Side-chain swaps in a minibinder against a Bilophila phage head-tail adaptor

The target was a phage head-tail adaptor from Bilophila, or possibly one domain of it. The site spanned a short helix near its N-terminus, several strands and the adjoining loops.

Target sequence: MDIDFSDMLSDPDFVEPFTVTRREAVVFGDDYRTIESRHDAVGSIQPATPKELERLPEEDRDKETVSIHTAFPLRTGGRDTARPDRITRTKDGAAYLVASVEPWGHLGCEFVKALAQRELE

Starting binder, a helical design of 67 residues: SPLSPEERRLARTLVVMAPIVYEELGGESEAVRRFLRLASELGKAERPTRAMLEEARRAMEAVIAEQ

Co-folded model of the target and the binder:
């Protein structure tokens, strides 16, 4: 691995703001509604490496994919009424859907590593 | 006194670096384990102090020195 930690410390753009849009479907009596919430977060957003892409289904590996390290508890969705979180980069407005989340939380660290893929129009 | 904008940026950077450092180096080094603990404490603090920031920064520098 050729990561230079000194470069990360001094890079003002290493950590960047993004918005998380979280969507949940909720039943109100006979109605079905989507509740959307927005959350501000910060983290590192970098192009996914080939090794990281191997964790995705083969049919998804040619999509534009970013790796995200953040303290925000991102989720992939797909359980009951949950939908994948949408990440919107503040700097350019690019949007991604969270595709996988790795468990990084252990002993006092509440961090998430996630892969997110560019949202199709 | 509250942290300056630059100090808040450094704090956010250190917190986000923690999972990257662990992913790359693992937890066998005492310097790494110390950094992870201090960065976690820094990230959990509602009002982090300058002392907390400096401890985490120095711990990260110790990790760098081992490389």
């Amino acid at each position: 691995m050729d990561i230079d930690f000194s470069d990360m410390l001094s890079d003002p753009d290493f950590v960047e703001p993004f918005t998380v849009t979280r969507r949940e479907a909720v039943v109100f009596g006979d109605d079905y509604r989507t509740i959307e919430s927005r959350h501000d977060a910060v983290g590192s957003i970098q192009p996914a490496t080939p090794k990281e892409l191997e964790r995705l289904p083969e049919e998804d590996r040619d999509k534009e994919t970013v790796s995200i390290h953040t303290a925000f508890p991102l989720r992939t969705g797909g359980r009951d009424t949950a939908r994948p979180d949408r990440i919107t980069r503040t700097k350019d407005g690019a949007a991604y859907l969270v595709a996988s989340v790795e468990p990084w939380g252990h002993l006092g660290c509440e961090f998430v590593k996630a892969l997110a893929q560019r949202e199709l129009e | 006194s509250p942290l300056s904008p630059e100090e808040r940026r450094l704090a956010r950077t250190l917190v986000v670096m923690a999972p990257i450092v662990y992913e790359e180096l693992g937890g066998e080094s005492e310097a790494v384990r110390r950094f992870l603990r201090l960065a976690s404490e820094l990230g959990k603090a509602e009002r982090p102090t300058r002392a907390m920031l400096e401890e985490a920064r120095r711990a990260m520098e110790a990790v760098i020195a081992e490389q």

All structures and effects on binding described here came from computation rather than experiment. Each variant carried two swaps in the binder, chosen by a script, and was compared with the reference, meaning the best design up to that point.

1. It seemed from the prediction that Arg9 to Phe and Pro19 to Val, placed in the starting design, were highly unfavorable to binding. In the binder's first helix, position 9 moved from target Pro12 to Val15, while Val19 kept the proline's contacts with target His69 and Phe111 and added Trp104. Binder Lys44 reached target Cys109, but binder Thr13 and Val16 lost target Phe14 and Ser44, respectively. Replacing a proline may have reshaped the helix, although the contacts did not clearly account for so large a loss.

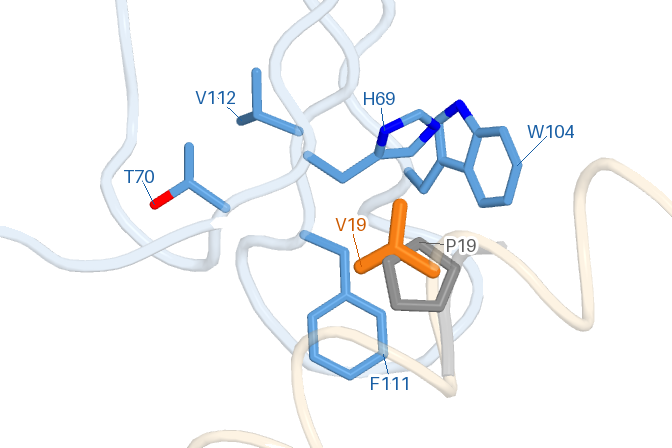
Pro19 to Val beside target His69, Trp104 and Phe111, with the old side chain in gray, the new one in orange and target residues in blue. The close-ups each come from a single predicted structure, whose polar contacts are dashed; the text goes by what most predictions agree on, which may be fewer bonds.

2. With Leu36 to Val and Ile64 to Val, predicted affinity decreased. Position 36, in the second helix, only grazed the target with either side chain. In the third helix, Ile64 had rested against target Phe5 and Ser6, which the shorter valine scarcely reached. Thinner cover over the target's phenylalanine was a plausible cause.

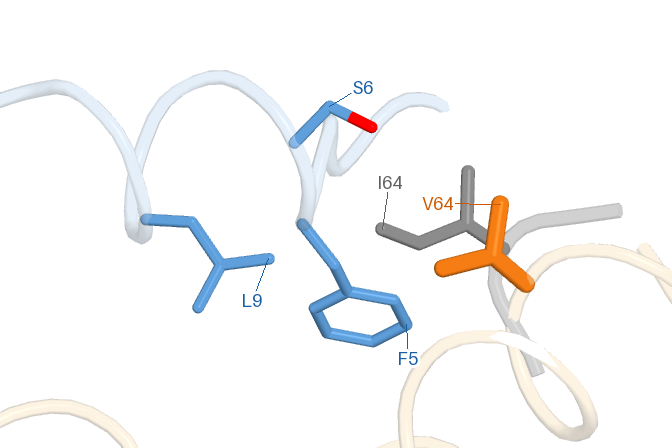
Ile64 to Val near target Phe5, Ser6 and Leu9.

3. Our model estimated that Met17 to Phe with Met60 to Thr diminished binding. Phe17 met the same greasy cluster as the methionine, formed by target Phe5, Met8, Leu9 and Phe14, but Thr60 in the third helix gave up target Phe5 and only brushed Leu9. Binder Leu14 and Val15 also lost their hold on target Leu9 and Phe111, respectively. The rigid ring may have displaced its neighbors, or the small polar threonine may have left the cluster exposed.

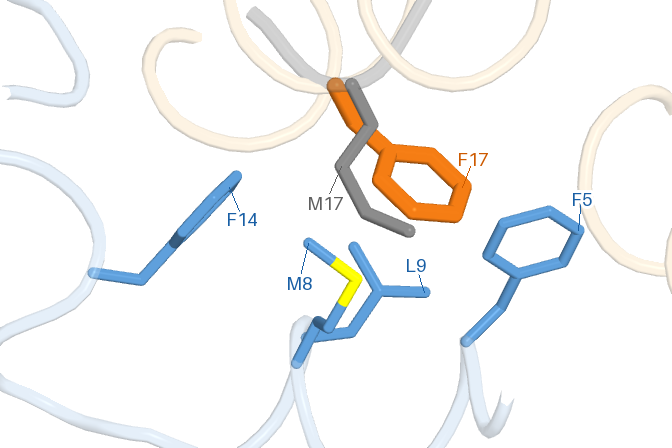
Met17 to Phe among target Phe5, Met8, Leu9 and Phe14.

4. Following Glu24 to Gln and Lys44 to Arg, the binder was expected to hold the target about as tightly as the reference. Gln24 lay against target Ile3 and Phe5 just as the glutamate had, suggesting that this contact did not need the charge. Position 44, in the second helix, remained marginal near target Gly108. Binder Arg9, Thr13 and Val15 lost contacts at no evident net cost, and the starting design was retained.

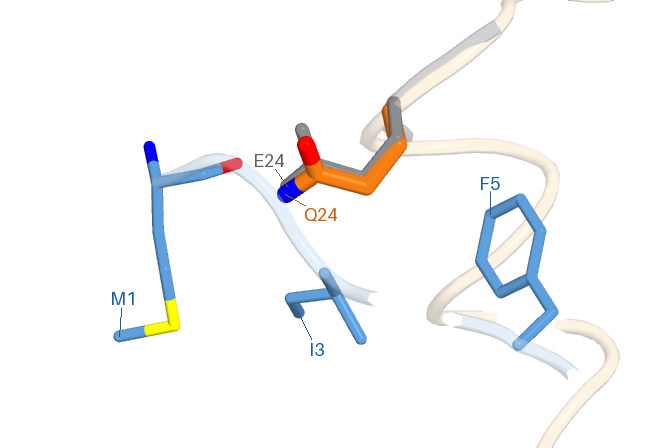
Glu24 to Gln near target Met1, Ile3 and Phe5.

5. Modelled binding under Val15 to Asn and Pro19 to Met was roughly preserved. Asn15 lost the valine's contact with target Phe111, whereas Met19 kept target His69 and Phe111 and extended to Thr70 and Ala71. Binder Gln67 found target Phe5, while binder Thr13 and Val16 shed contacts. A gain from the longer side chain at 19 may have offset a loss from the polar one at 15. Neither swap was kept.

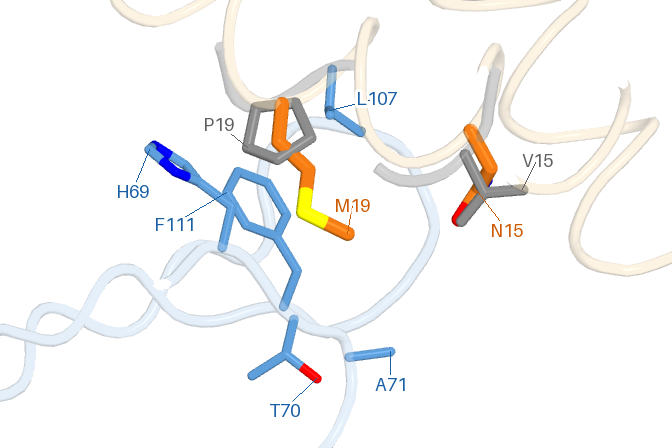
Pro19 to Met and Val15 to Asn, with target His69, Thr70, Ala71 and Phe111.

6. Set against the reference, Ile20 to Ser with Glu23 to Trp was computed to be far worse. Ser20 formed a hydrogen bond to target His69 but abandoned the isoleucine's nonpolar contacts with target Met8 and Phe14. Trp23 lay against target Arg55, Glu102 and Trp104, without the glutamate's salt bridge to target Lys113 or its hydrogen bond to His69. Relief from the nearby like charges of target Glu52 and Glu102 apparently did not make up for these losses.

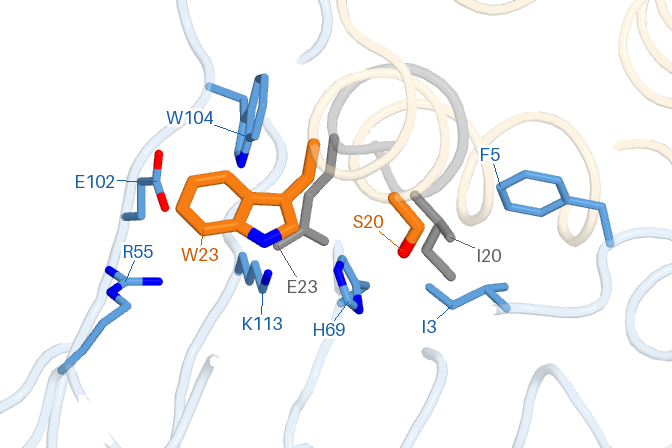
Glu23 to Trp and Ile20 to Ser, with target Arg55, His69, Glu102, Trp104 and Lys113.

7. It appeared that Met17 to Lys and Glu23 to Gly were strongly unfavorable to predicted binding. The variant could not be placed reliably on the target, so its contacts were unknown. Lysine would have brought a charge into the cluster around target Phe5 and Phe14. Glycine, a poor helix former, would have removed the salt bridge to target Lys113.

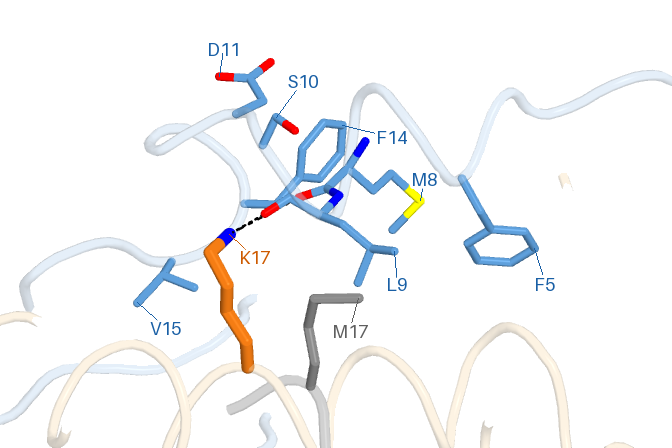
Met17 to Lys, with target Phe5, Met8, Leu9 and Phe14.

8. With Val16 to Ile and Ala18 to Met, predicted affinity increased. Ile16 kept target Val15 and His69 and exchanged Phe14, Gly43 and Ser44 for Phe111. Ala18 had touched target Phe111, whereas the longer methionine reached Trp104 and Cys109. Although binder Met17 lost target Phe14, the second helix now engaged: binder Ser40 met target Leu107, and binder Lys44 formed a hydrogen bond to that residue's backbone. The added nonpolar bulk probably seated the binder better against this loop. Both swaps entered the reference.

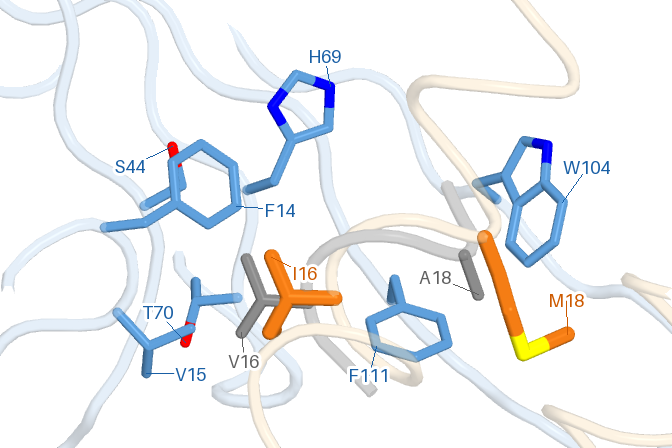
Val16 to Ile and Ala18 to Met, with target Val15, His69, Trp104 and Phe111.

9. Our model estimated that Met18 to Gln with Ile20 to Phe left binding essentially unchanged. Gln18 retained target Cys109 but not Trp104, and binder Ser40 slipped off target Leu107. Phe20 kept the isoleucine's contacts with target Met8, Phe14 and His69 and added Ser44. A better fit for the ring may have balanced a poorer one for the amide, and the reference stood.

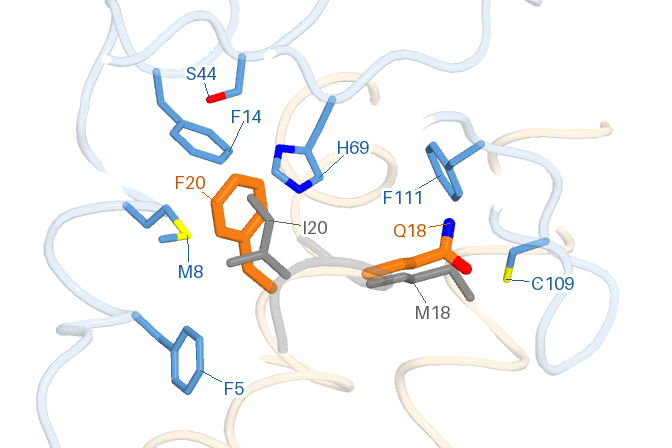
Ile20 to Phe and Met18 to Gln, with target Met8, Phe14, Ser44, His69 and Cys109.

10. Following Arg12 to Glu and Ser40 to Ala, the binder was predicted to bind more tightly. The contacts did not explain this, since position 12 skimmed target Val15 before and after, and position 40 stayed against target Leu107. Alanine favors helices and may have suited the leucine better than a hydroxyl did, but the charge reversal at 12 could also have contributed. Both swaps were carried forward.

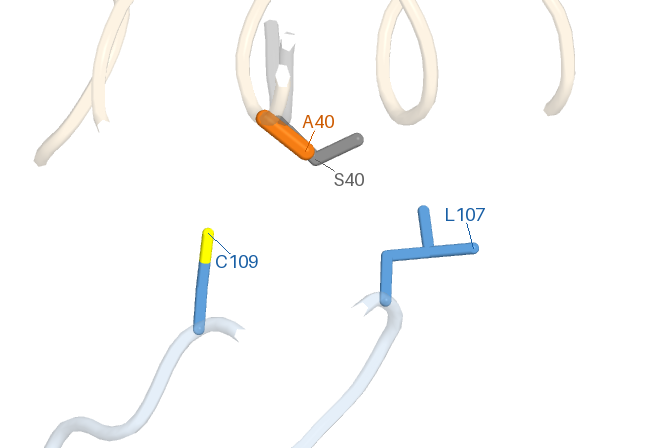
Ser40 to Ala beside target Leu107 and Cys109.

11. Computed binding under Arg9 to Trp and Thr13 to Ile was impaired. Arg9 had leaned on target Pro12, while the tryptophan also covered target Val15, Pro17 and Val42 and donated a hydrogen bond to the Pro12 backbone. Ile13 settled on target Val15 in place of the threonine's faint contacts with that residue and target Met8, Leu9 and Phe14. The extra contact thus brought no benefit, and it offered no clear reason for the decline.

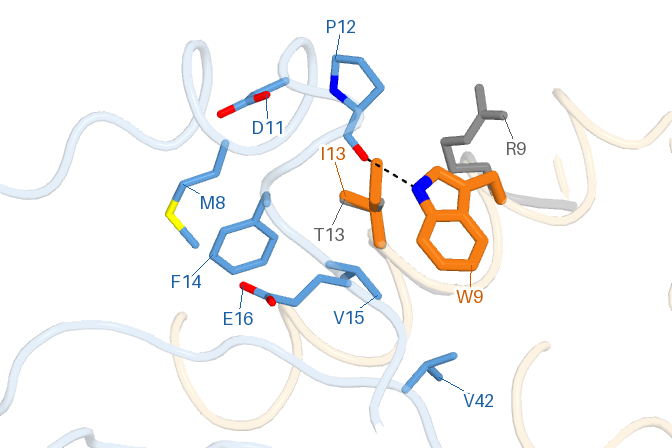
Arg9 to Trp and Thr13 to Ile, with target Pro12, Phe14, Val15 and Val42.

12. Relative to the reference, Arg9 to Gly with Ile16 to His was predicted to be about equivalent. Gly9 made no lasting contact, which suggested that the arginine's hold on target Pro12 mattered little. His16 kept target Val15 and Phe111 and exchanged His69 for Gly43, so a neutral ring could apparently stand in for isoleucine. Binder Glu12 gained target Val15, and binder Lys44 lost target Cys109. The swaps were not adopted.

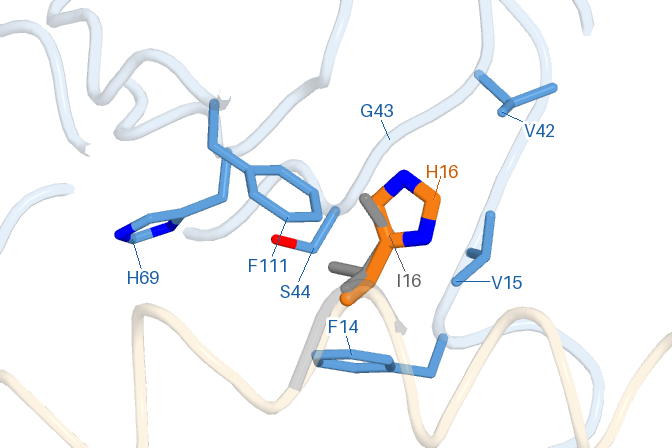
Ile16 to His, with target Val15, Gly43, His69 and Phe111.

13. It seemed that Val15 to Ala and Met18 to Lys were very unfavorable to modelled binding. Ala15 hardly reached target Phe111, on which the valine had rested. Met18 had lain against target Trp104, Cys109 and Phe111, but lysine only grazed Cys109. Binder Ala40 and Lys44 also let go of target Leu107. Since neutral glutamine had been tolerated at 18 in variant 9, a charge beside this aromatic surface was a likely culprit.

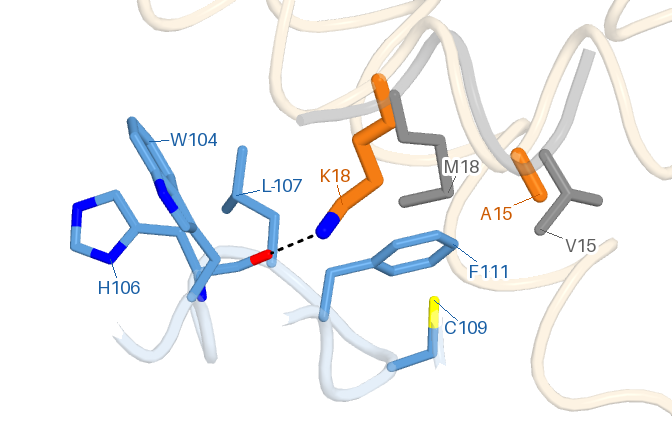
Met18 to Lys and Val15 to Ala, with target Trp104, Leu107, Cys109 and Phe111.

14. With Pro19 to Met and Ile20 to Phe, expected affinity rose. Met19 touched target His69, Trp104 and Phe111, as the proline had, and Phe20 again added target Ser44 to Met8, Phe14 and His69. Binder Glu12, Met17 and Met18 gained target Val42, Phe14 and Leu107, respectively. Binder Leu14 lost target Leu9, Ile16 lost target Phe111, and Glu23 lost its hydrogen bond to target His69. The larger side chains probably filled the middle of the site more closely. Each swap had earlier appeared in a neutral variant, perhaps masked by its polar partner, and both now joined the reference.

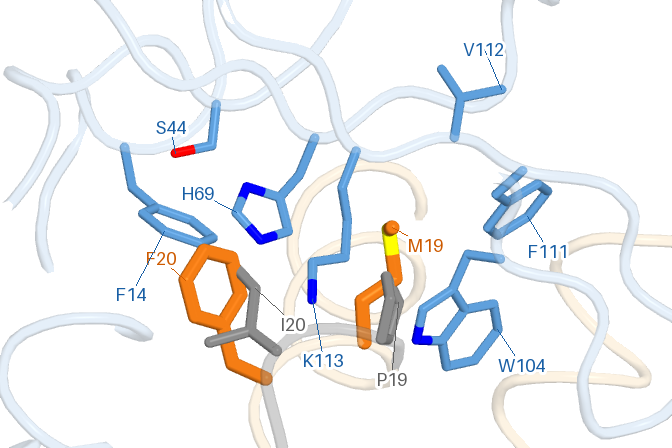
Ile20 to Phe and Pro19 to Met, with target Phe14, Ser44, His69, Trp104 and Phe111.

15. Our model estimated that Met19 to Gln with Glu23 to Arg greatly diminished binding. No dependable bound arrangement emerged. In the reference, Met19 sat among the target's aromatic rings, and Glu23 formed a hydrogen bond to target Trp104 and a salt bridge with Lys113. Glutamine would have put a polar group among those rings, and arginine would have faced the lysine with a like charge.

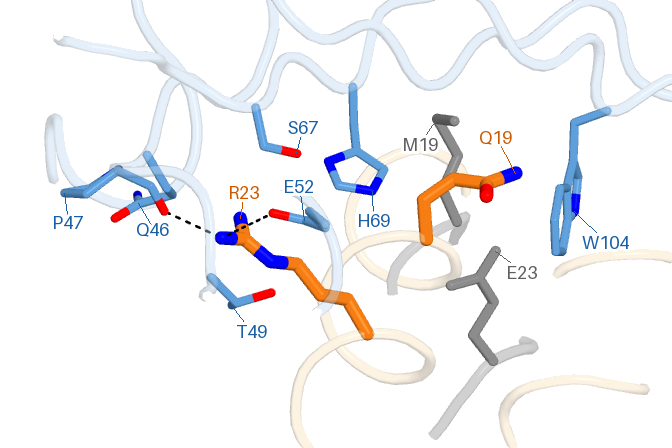
Met19 to Gln and Glu23 to Arg, with target Glu52, His69 and Trp104.

16. Following Phe20 to Ile and Lys44 to Thr, the binder was expected to bind less tightly. Ile20 no longer reached target Ser44. Thr44 touched target Cys109 but lacked the lysine's contact with Gly108 and its hydrogen bond to the Leu107 backbone, presumably being too short. Binder Ala40 gained target Leu107 as binder Tyr22 lost it, binder Glu24 left target Phe5, and the hydrogen bond from binder Glu23 moved from target Trp104 to His69. Either shortened side chain could have loosened the fit.

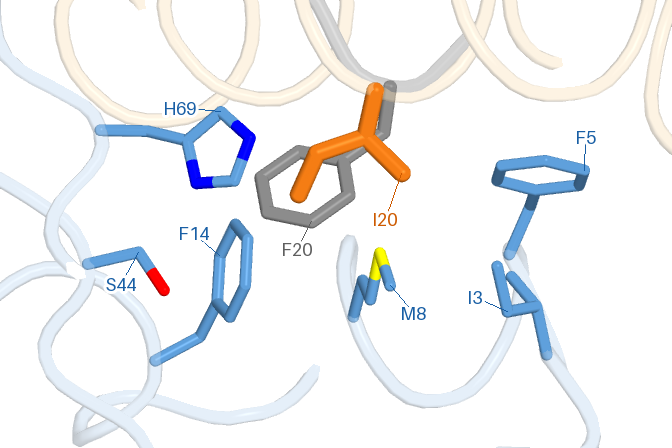
Phe20 to Ile, with target Met8, Phe14, Ser44 and His69.

17. Predicted binding under Thr13 to Ile and Ile16 to Arg was severely impaired, and the binder's placement was too uncertain to give contacts. Thr13 had rested on target Leu9, and Ile16 on target Phe14, Val15, Gly43 and His69. That largely nonpolar spot had accepted histidine, but a long, charged arginine probably fitted poorly. Ile13 could not be cleared, having also featured in the decline of variant 11.

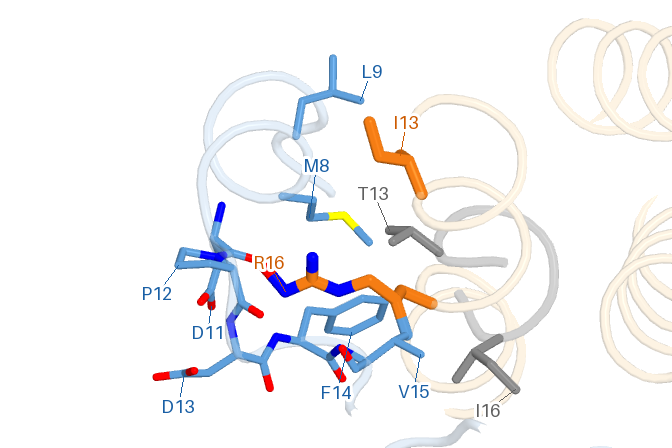
Ile16 to Arg and Thr13 to Ile, with target Met8, Leu9, Phe14 and Val15.

18. Compared with the reference, Glu23 to Trp with Glu61 to Leu was computed to be worse. Trp23 found no stable partner, forfeiting the glutamate's bonds to target Trp104 and Lys113. In the third helix, Leu61 made firm contact with target Leu9, which the glutamate had only skirted. Binder Leu14 also gained that leucine, while binder Ile16 lost target Gly43. The missing salt bridge probably outweighed the new packing, in keeping with every other replacement of Glu23.

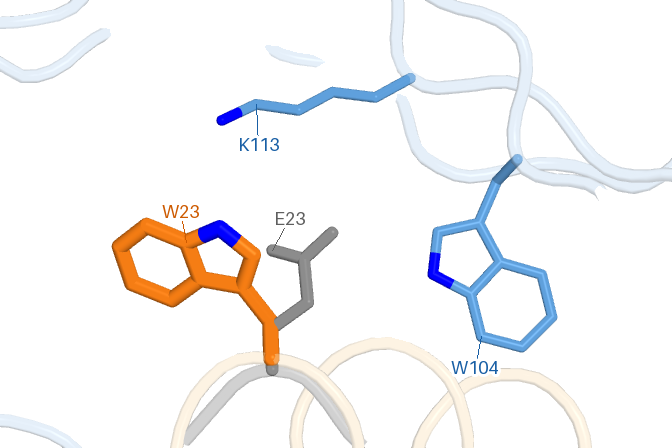
Glu23 to Trp near target Trp104 and Lys113.

19. It appeared from the model that Phe20 to Leu and Ala40 to Val were highly unfavorable to binding. Leu20, like isoleucine, fell short of target Ser44. Val40 pressed on target Leu107 and Cys109, which the alanine had only lightly touched. Binder Leu14 gained target Leu9, but binder Met17 lost target Phe14, Met18 lost target Trp104, and Lys44 lost its hydrogen bond to the target's Leu107 backbone. The branched valine may have wedged the second helix away from the loop, compounding the loss of the ring.

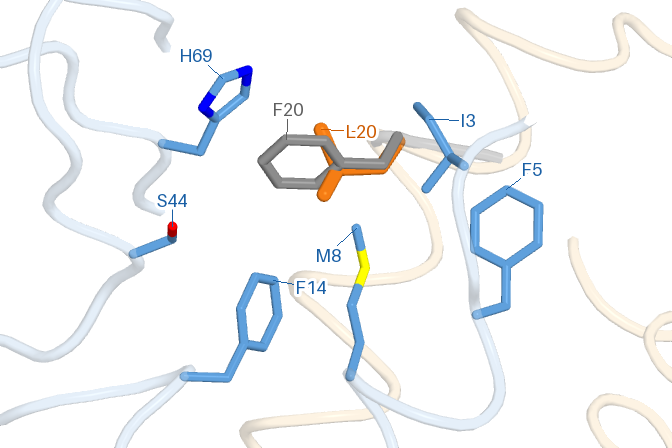
Phe20 to Leu, with target Met8, Phe14, Ser44 and His69.

The best design overall was variant 14, which was predicted to bind far better than the starting design and had a confidently modelled interface. It carried Arg12 to Glu, Val16 to Ile, Ala18 to Met, Pro19 to Met, Ile20 to Phe and Ser40 to Ala.

Final binder: SPLSPEERRLAETLVIMMMFVYEELGGESEAVRRFLRLAAELGKAERPTRAMLEEARRAMEAVIAEQ

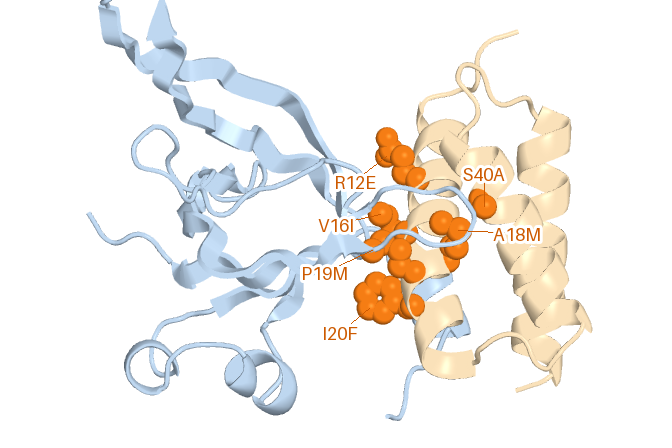
The final complex, with the target in pale blue, the binder in pale orange and side chains that differ from the start as orange spheres.

Because the swaps came in pairs, preferences at single positions remained inferences. The predictions favored a broad nonpolar face on the binder's first helix: Ile16 against target Phe14, Val15 and His69; Met17 in the cluster around target Phe5; Met18 and Met19 on target Trp104 and Phe111; and an aromatic ring at 20 spanning target Met8, Phe14, Ser44 and His69. At the edge of this face, they favored an acidic residue at 23 to pair with target Lys113. Support came from a small side chain at 40 and a long basic one at 44 beside the target's Leu107 loop, and from sizable nonpolar residues at 60 and 64 over target Phe5. The predictions disfavored variants with positive charge at 16, 17 or 18, any replacement tried for Glu23, a smaller side chain at 20, isoleucine at 13, valine at 40 or a bulky aromatic at 9.